# Improving a Binder to a Cotton Pentatricopeptide Repeat Protein, Edit by Edit

The target is a pentatricopeptide repeat-containing protein from Gossypium (cotton), possibly one domain of it.

Target sequence: MIQEGFEPDSVTISTILSSFCSLKTAAQIHGWVLRRGIEWNTSVVNAMIVVYSNLGKLDGASWLFQRMPEWDIVSWNSIISGHSKHPEALLYFEQMVRSGTSPDSITFVAIL

Starting binder sequence: SLEDEIEEIYDPGFQAIMDADNPEELMRAVAAFLEKVKEFLENNGDPDDETREAIRQAILIILALAYIVYAYFRERERRQ

Predicted starting complex, target first:
Amino acid sequence: MIQEGFEPDSVTISTILSSFCSLKTAAQIHGWVLRRGIEWNTSVVNAMIVVYSNLGKLDGASWLFQRMPEWDIVSWNSIISGHSKHPEALLYFEQMVRSGTSPDSITFVAIL
Amino acid sequence: SLEDEIEEIYDPGFQAIMDADNPEELMRAVAAFLEKVKEFLENNGDPDDETREAIRQAILIILALAYIVYAYFRERERRQ
């Protein structure tokens, strides 16, 4: 039933929610931030990374992260947590350690 | 429909947070959203894993947005 190449209840709902929420949400938040001139505030960008990650827009989350002028512990935890089911989480974790930022309990939850 | 119910909770919550002009309005908008999520969960019993994940994502995004809006209030105050 669900596996017969048509899972309308499960796949359709997930697809609809992802398409609806991610397209509108990301653009609205990004535009709101730009109009208010806070796009480079560390706390704001950290939260945007969380938004992009939860919408499955990991390339966008990485793009935001890599353009930040500086990273704090929340920046690292946000990008690592966003990649928690992906090999890139361990690459970001290695970068975190090499930058001199000590992992915390949130960091370890994200990579385990 | 499930899509309609989620949209009826998410879209007004999202807009109310973006329209908030101070921390009190922001917190009221967040509280109202969380109350509607609670009502949705009570009315729909034990939703399946996919529905539960969609609600979790909606909550995370709403809270992240609230944090961004609050950070703007802090930045606006700093620039004064």

Every structure and outcome below is computed, not measured; no experiment has tested any of these effects.

## Step 1: Glu3Tyr/Met18Ile/Ala64Phe

This step edits two helix 1 residues of the binder, Glu3Tyr and Met18Ile, and one in helix 3, Ala64Phe. Predicted binding is sharply reduced, so the parent stays as it is. In the parent, Glu3 touches the target's Ile16, Met18 lies against Gln28 and Trp32 with a backbone hydrogen bond to Trp32, and Ala64 sits lightly near Ala47 and Val51. The edited binder has no reliable predicted placement, so its new contacts cannot be read. Phe is far bulkier than Ala and may crowd this spot, but the three edits are not separated.

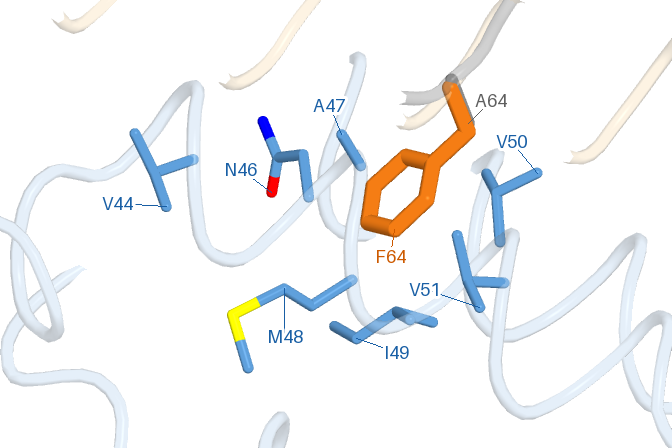
Ala64Phe, with the old side chain gray, the new one orange and target residues, including Ala47, Val50 and Val51, blue; the variant is laid onto the earlier pose. The close-ups each come from a single predicted structure, whose polar contacts are dashed; a bond that most other predictions lack is treated as absent in the text.

## Step 2: Glu3Ala/Ala54Leu/Ala71Val

Glu3Ala is in binder helix 1; Ala54Leu and Ala71Val are in helix 3. Predicted binding is improved, and all three edits carry forward into the new parent. Ala3 gives up Glu3's contact with the target's Ile16 and only grazes Phe20. Leu54 now rests against Leu17 and Phe20, where Ala54 made slight contact with Leu17 alone, and Val71 gains firmer contact with Val44. Binder Tyr67 loses its contact with Ala47. The likely gain is from larger nonpolar side chains meeting a nonpolar surface, though no single edit can be credited.

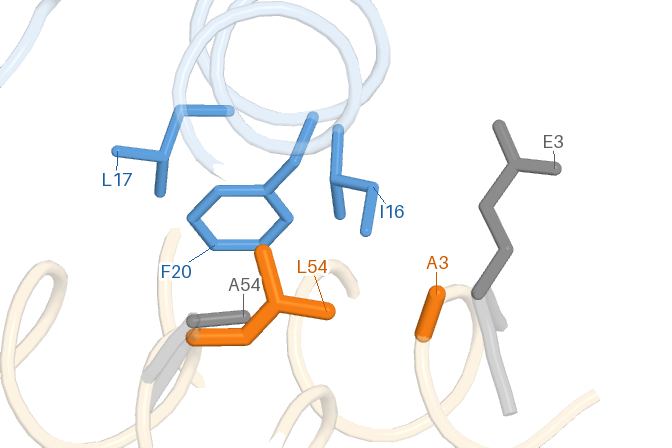
Ala54Leu and Glu3Ala beside the target's Ile16, Leu17 and Phe20.

## Step 3: Leu60Asn

The edit is Leu60Asn, in binder helix 3. Predicted affinity is essentially unchanged, and the parent keeps Leu60. Leu60 lies against the target's Asn54; Asn60 keeps that contact and adds a hydrogen bond to the same residue. Elsewhere, binder Ala64 picks up contact with Val50. A polar side chain can plausibly pair with polar Asn54, which may offset the nonpolar surface given up.

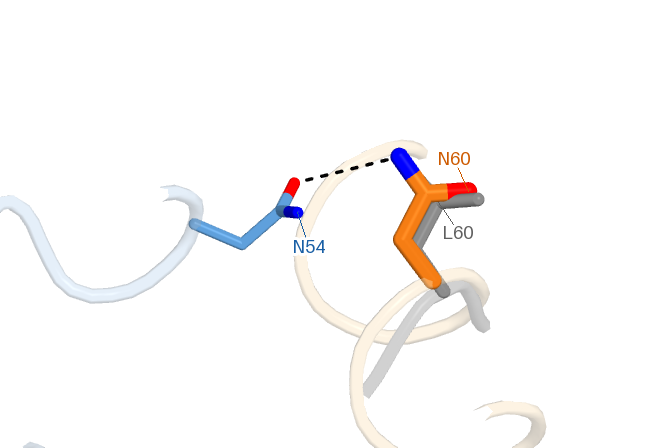
Leu60Asn facing the target's Asn54.

## Step 4: Ile61Val

Ile61Val trims one carbon from a side chain in binder helix 3. Predicted binding holds level, and Ile61 stays in the parent. Both residues touch the target's Leu55. Val is slightly smaller but equally nonpolar, which probably explains why so little changes.

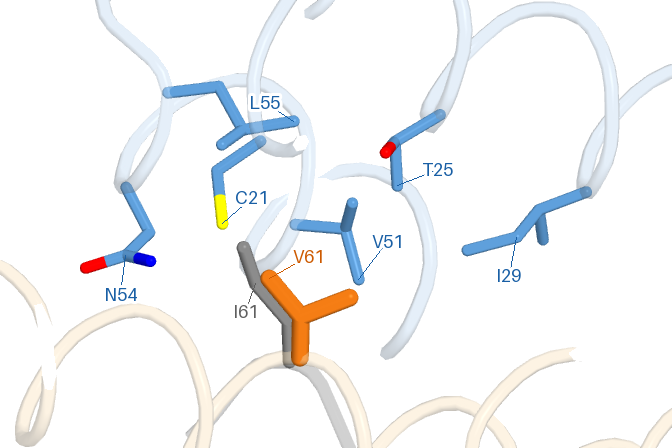
Ile61Val near target residues Cys21, Thr25, Ile29, Val51, Asn54 and Leu55.

## Step 5: Ile6Val/Ala58Glu/Tyr72Asn

The edits are Ile6Val in binder helix 1, with Ala58Glu and Tyr72Asn in helix 3. Together they make predicted affinity much lower, and none is kept. In the parent, Ile6 touches the target's Phe20, Ala58 has no lasting target contact, and Tyr72 lies against Trp32, Arg36 and Ile38. The model finds no dependable pose for the variant. Asn lacks Tyr's large aromatic ring, a plausible loss beside Trp32, but the other two edits could also contribute.

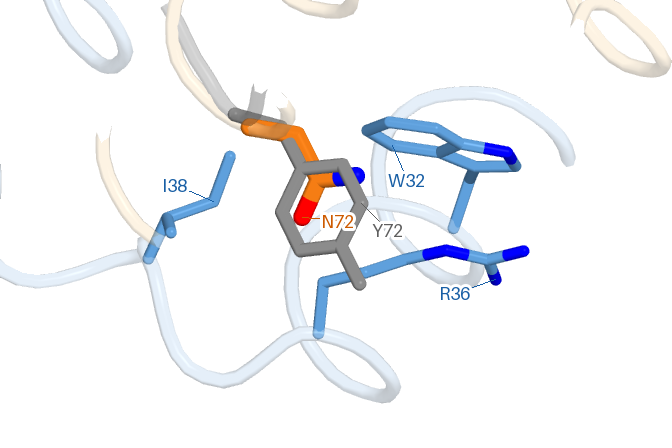
Tyr72Asn near the target's Trp32, Arg36 and Ile38, with the variant laid onto the earlier pose.

## Step 6: Glu75Asn

Glu75Asn sits toward the end of binder helix 3. Predicted binding is reduced, so Glu75 remains. Glu75 hydrogen-bonds to the target's Asn41, whereas Asn75 makes only faint contact with Ile38 and Asn41. The shorter Asn side chain probably reaches this loop less well.

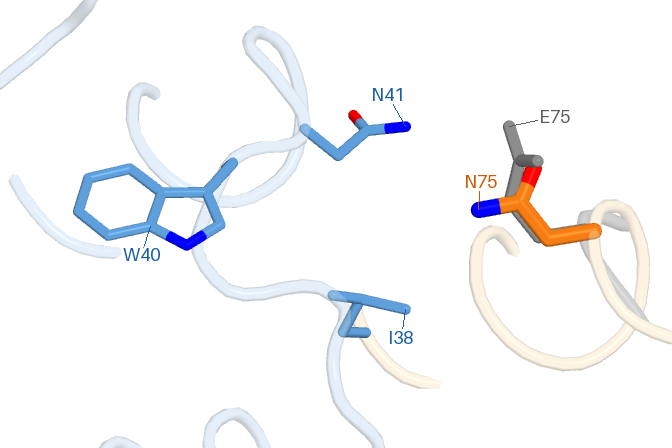
Glu75Asn near the target's Ile38, Trp40 and Asn41.

## Step 7: Tyr10His/Met18Val/Ile68Leu

Tyr10His and Met18Val change binder helix 1, while Ile68Leu changes helix 3. The predicted affinity is far lower, and the parent is retained. Before the edits, Tyr10 touches the target's Phe20, Met18 contacts Gln28 and Trp32 and makes a backbone hydrogen bond to Trp32, and Ile68 lies between Trp32 and Ala47. Afterward the predicted complex is too uncertain to interpret. Three contact positions change at once, so the contacts cannot show which edit matters most.

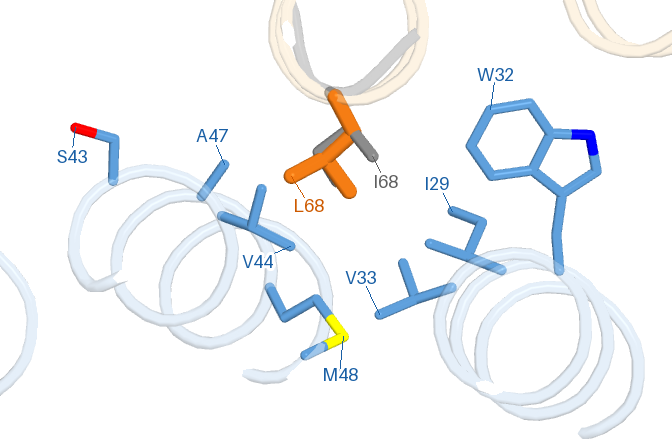
Ile68Leu among target residues including Trp32, Val44 and Ala47, with the variant laid onto the earlier pose.

## Step 8: Val69Thr

Here a single helix 3 residue of the binder changes: Val69Thr. Predicted binding drops sharply, and the parent keeps Val69. Both Val69 and Thr69 touch the target's Trp32, so the contact list alone does not explain the size of the loss. The two side chains are similar in size but Thr is more polar, which may suit the surroundings of Trp32 less well.

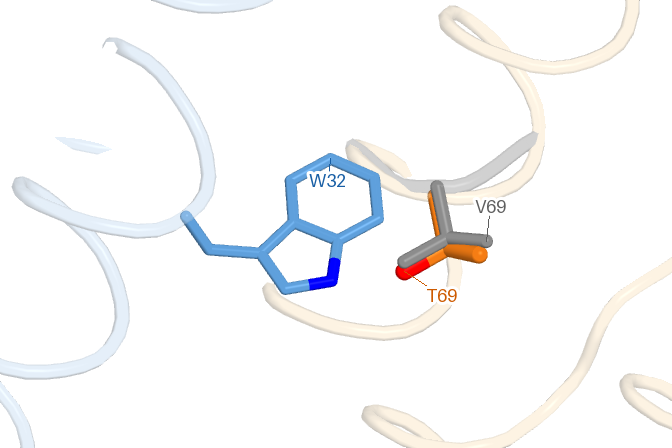
Val69Thr beside the target's Trp32.

## Step 9: Glu50Tyr

Glu50Tyr lies in binder helix 3. The edit leaves predicted affinity about where it was, and Glu50 stays. Glu50 has no lasting contact with the target, while Tyr50 reaches Ile16. The added contact brings no clear predicted benefit, a reminder that more contact need not mean stronger binding.

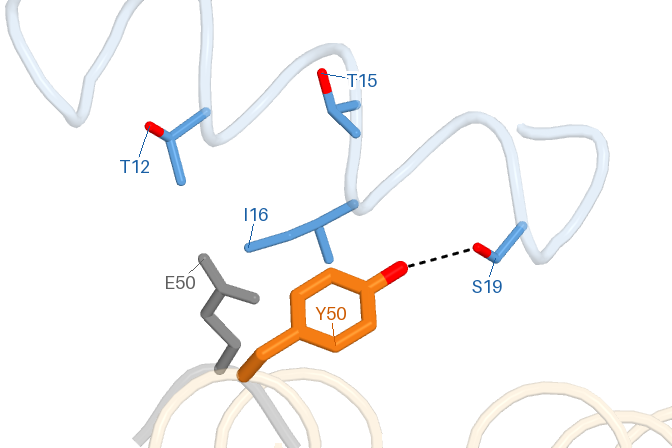
Glu50Tyr near the target's Thr12, Thr15, Ile16 and Ser19.

## Step 10: Phe14Leu

Phe14Leu replaces an aromatic side chain in binder helix 1 with a smaller nonpolar one. Predicted binding is unchanged within the model's resolution, and Phe14 is retained. Phe14 lies against the target's Thr25, Gln28 and Ile29; Leu14 only brushes Thr25 and Gln28. Binder Met18 meanwhile gains contact with Ile29, which may compensate.

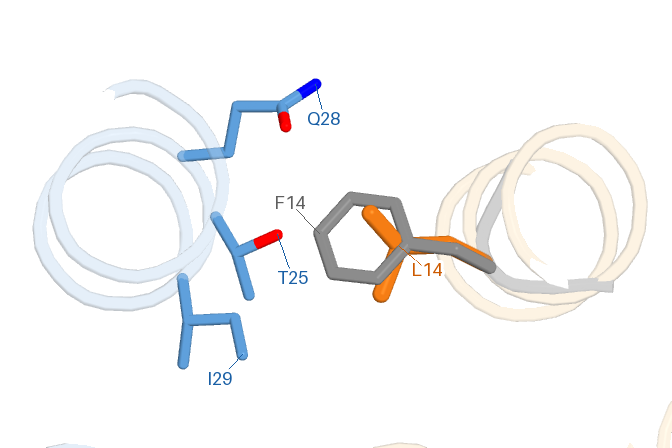
Phe14Leu near the target's Thr25, Gln28 and Ile29.

## Step 11: Gln57Arg

Gln57Arg changes a polar residue in binder helix 3 to a longer, positively charged one. Predicted affinity is higher, and Arg57 joins the parent. Gln57 touches only the target's Asn54; Arg57 keeps that contact and adds Ile13 and Leu17. Binder Ala64 also gains contacts with Ala47 and Val50. Arg's greater length probably lets it cover more of the target.

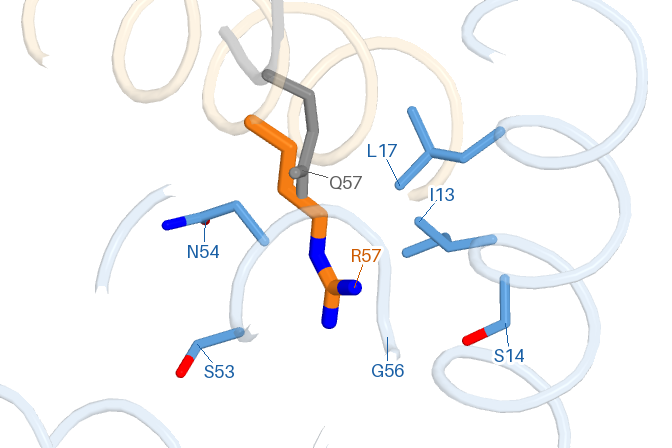
Gln57Arg among target residues including Ile13, Leu17 and Asn54.

## Step 12: Asp48Ser

Asp48Ser falls in a binder loop. It makes no real difference to predicted binding, and Asp48 stays. Neither side chain has a steady contact with the target, so a flat result is unsurprising even though the edit removes a negative charge.

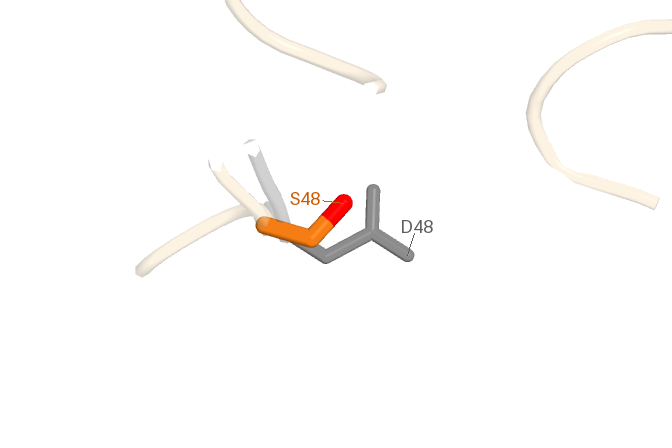
Asp48Ser in the binder loop, with no target residue close enough to be drawn.

## Step 13: Tyr10Phe

Tyr10Phe removes only a hydroxyl group from binder helix 1. Predicted affinity stays level, and the parent keeps Tyr10. Tyr10 touches the target's Phe20 and Cys21 and hydrogen-bonds to Thr25; Phe10 touches Leu17 and Phe20 instead. The pose shifts: binder Leu2 gains Ile13, Ile6 trades Phe20 for Leu17, Glu7 trades Phe20 for Ile16, and Glu53 loses Ile13. The retained aromatic ring may help make up for the lost hydrogen bond.

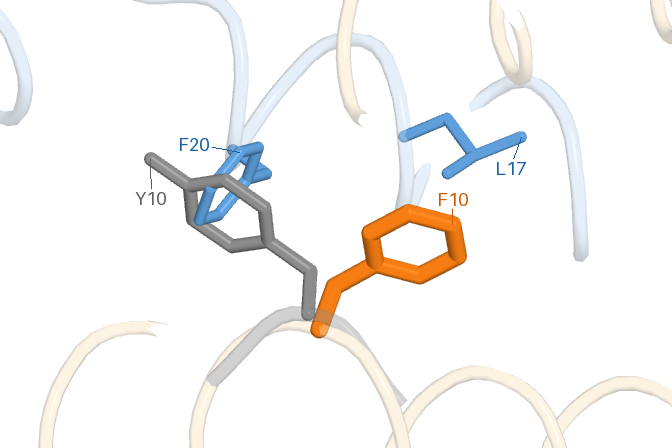
Tyr10Phe near the target's Leu17 and Phe20, with the old binder laid onto the new pose.

## Step 14: Glu50Gln/Ala64Leu/Tyr72Ile

All three edits, Glu50Gln, Ala64Leu and Tyr72Ile, are in binder helix 3. Predicted binding is greatly reduced, and none is carried forward. In the parent, Glu50 lightly meets the target's Thr12 and Ile13, Ala64 touches Ala47 and Val50, and Tyr72 contacts Trp32, Arg36 and Ile38. The variant's pose is too unsure to compare. Losing the aromatic ring at 72 and adding bulk at 64 are both plausible causes, and this step cannot separate them.

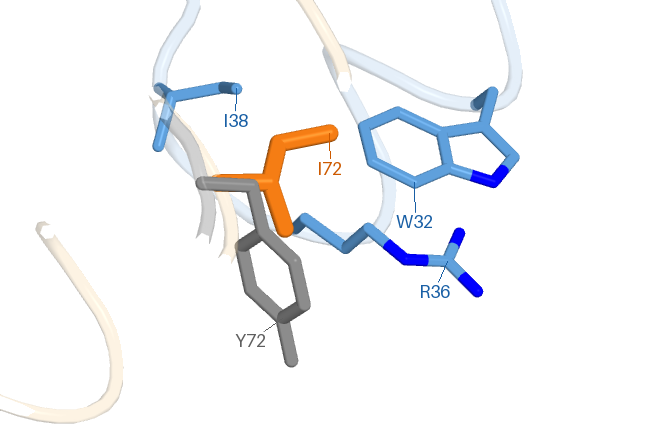
Tyr72Ile near the target's Trp32, Arg36 and Ile38, with the variant laid onto the earlier pose.

## Step 15: Ile61Leu

Ile61Leu swaps one nonpolar side chain in binder helix 3 for another of equal size but different shape. Predicted affinity is lower, so Ile61 stays. Both residues touch the target's Val51, Asn54 and Leu55. The differences lie nearby: Glu53 and Arg57 lose Ile13, and Leu54 loses Leu17, while Leu60 gains Val50 and Arg57 gains a backbone hydrogen bond to Asn54. Leu's different branching may disturb these neighbors.

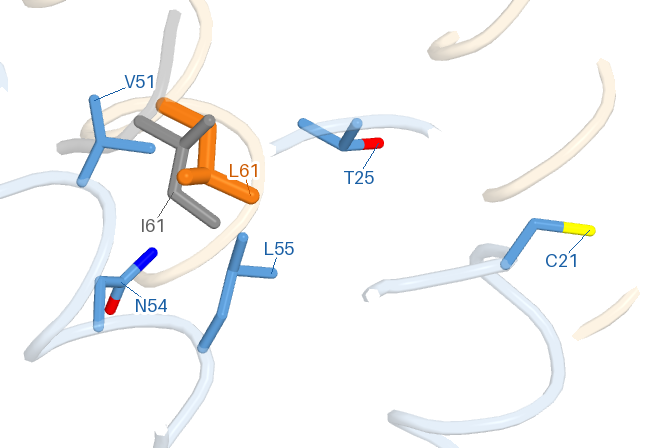
Ile61Leu near the target's Cys21, Thr25, Val51, Asn54 and Leu55.

## Step 16: Glu7Arg/Arg57Tyr/Val69Leu

Glu7Arg is in binder helix 1, and Arg57Tyr and Val69Leu are in helix 3. Predicted binding falls steeply, and the parent is unchanged. Its Glu7 touches the target's Phe20, Arg57 spans Ile13, Leu17 and Asn54, and Val69 meets Trp32. The edited complex has no trustworthy pose, so the contacts give no explanation, and the loss cannot be assigned to one edit.

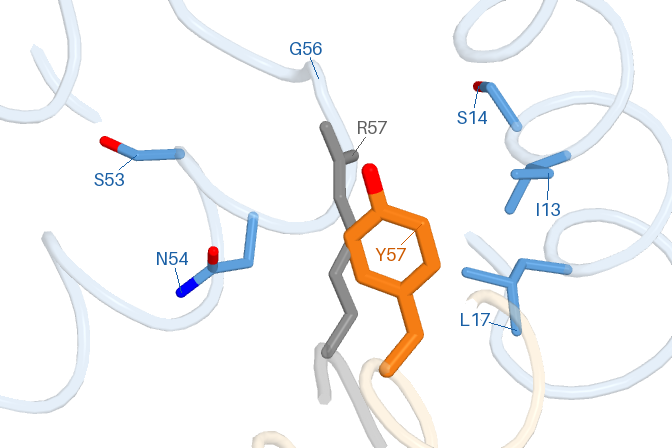
Arg57Tyr near target residues including Ile13, Leu17 and Asn54.

## Step 17: Tyr10Arg/Glu50Tyr/Glu75Leu

The edits are Tyr10Arg in binder helix 1 and Glu50Tyr and Glu75Leu in helix 3. As a set they lower predicted affinity, and none is kept. Tyr10's contacts with the target's Phe20 and Cys21, and its hydrogen bond to Thr25, vanish with Arg10. Tyr50 gains firmer contact with Ile13, and Leu75 keeps Glu75's contacts with Ile38 and Trp40. Binder Ile6 and Glu7 also lose Phe20, and Glu53 loses Ile13, while Met18 gains a backbone hydrogen bond to Trp32. Replacing an aromatic ring with a charged chain is a likely contributor, not a proven one.

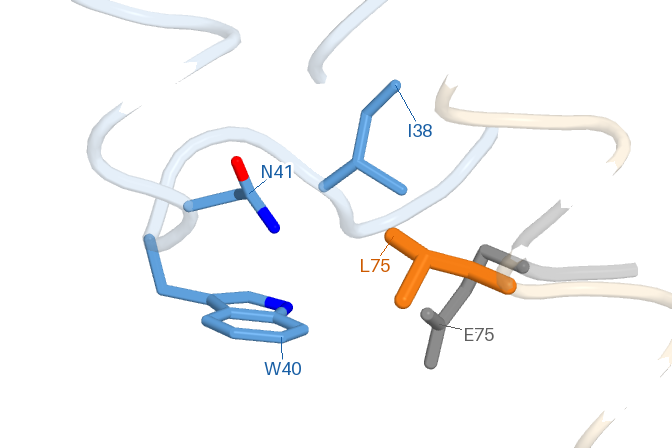
Glu75Leu near the target's Ile38, Trp40 and Asn41.

## Step 18: Glu7Gly/Tyr67Leu/Glu75Lys

Glu7Gly is in binder helix 1; Tyr67Leu and Glu75Lys are in helix 3. Predicted binding is about the same, and the parent stands. Gly7 keeps only a trace of Glu7's contact with the target's Phe20, and Leu67 lies loosely near Ser43 and Ala47 where Tyr67 touched Ser43. Lys75 retains Ile38, loses Trp40 and hydrogen-bonds to the backbone of Gly37. Arg57 also gains a hydrogen bond to the backbone of Asn54. These new bonds may balance the weakened contacts, though the edits could also offset one another.

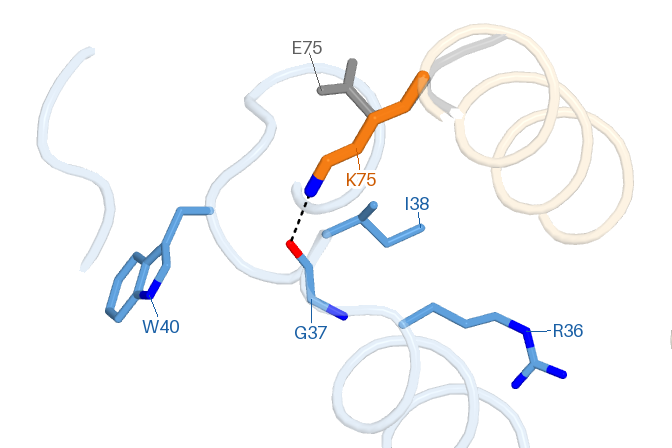
Glu75Lys near the target's Arg36, Gly37, Ile38 and Trp40.

## Step 19: Tyr72Met

Tyr72Met replaces an aromatic side chain in binder helix 3 with a flexible nonpolar one. Predicted affinity is much lower, and Tyr72 stays. Met72 still touches the target's Trp32, Arg36 and Ile38, but binder Ile68 loses Trp32 and Glu75 loses Trp40, while Arg57 gains a hydrogen bond to Ser10. The loss of the aromatic ring beside Trp32 is the likeliest reason.

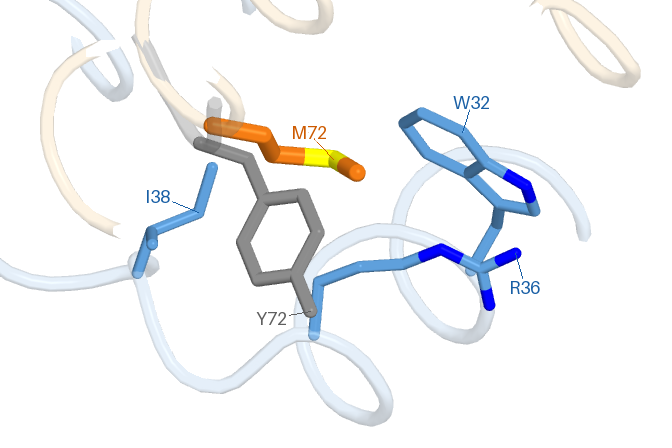
Tyr72Met near the target's Trp32, Arg36 and Ile38.

## The best design

The overall best is the parent set at step 11: the starting binder with Glu3Ala/Ala54Leu/Ala71Val and Gln57Arg. Its predicted binding is better than the start's.

Final binder sequence: SLADEIEEIYDPGFQAIMDADNPEELMRAVAAFLEKVKEFLENNGDPDDETRELIRRAILIILALAYIVYVYFRERERRQ

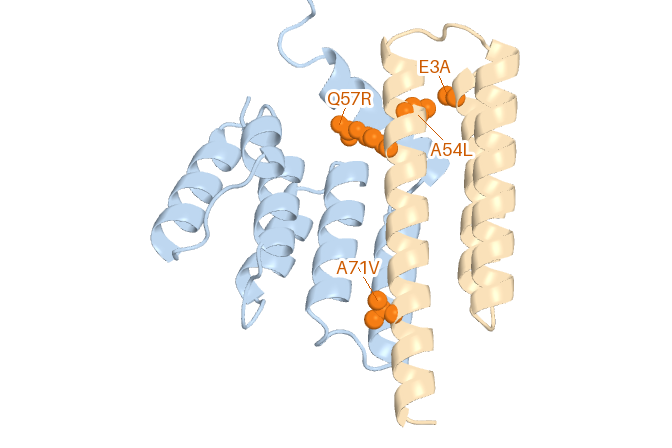
The whole final complex, target pale blue and binder pale orange, with side chains that differ from the start shown as orange spheres.

## What this target wants from a binder

The predictions favor a mostly nonpolar binder face built from helices 1 and 3. The clearest demands are near the target's Trp32. Binder position 72 favors Tyr: Met alone is much worse, and Asn and Ile appear only in sets that fail badly. Position 69 favors Val over Thr, with Leu untested alone.

Around the target's Ile13, Leu17 and Phe20, the predictions favor a long Arg at 57 and, less certainly, Leu at 54, which arrived with two other edits. Val71 beside Val44 carries the same doubt. Position 61 accepts Ile or Val but not Leu as readily. Position 10 tolerates Tyr or Phe; His and Arg occur only in losing sets.

Other positions look more forgiving. Leu14, Asn60 and Tyr50 each leave predicted binding level when tried alone. At 75, Asn is worse, while Lys appears in a neutral set and Leu in a worse one, so reach may matter more than charge.

The predictions advise against giving up the aromatic ring at 72 or placing a polar side chain at 69. More tentatively, they advise against bulk at 64, where Phe and Leu appear only in failed sets, and against changing Met18, whose Ile and Val variants were never isolated.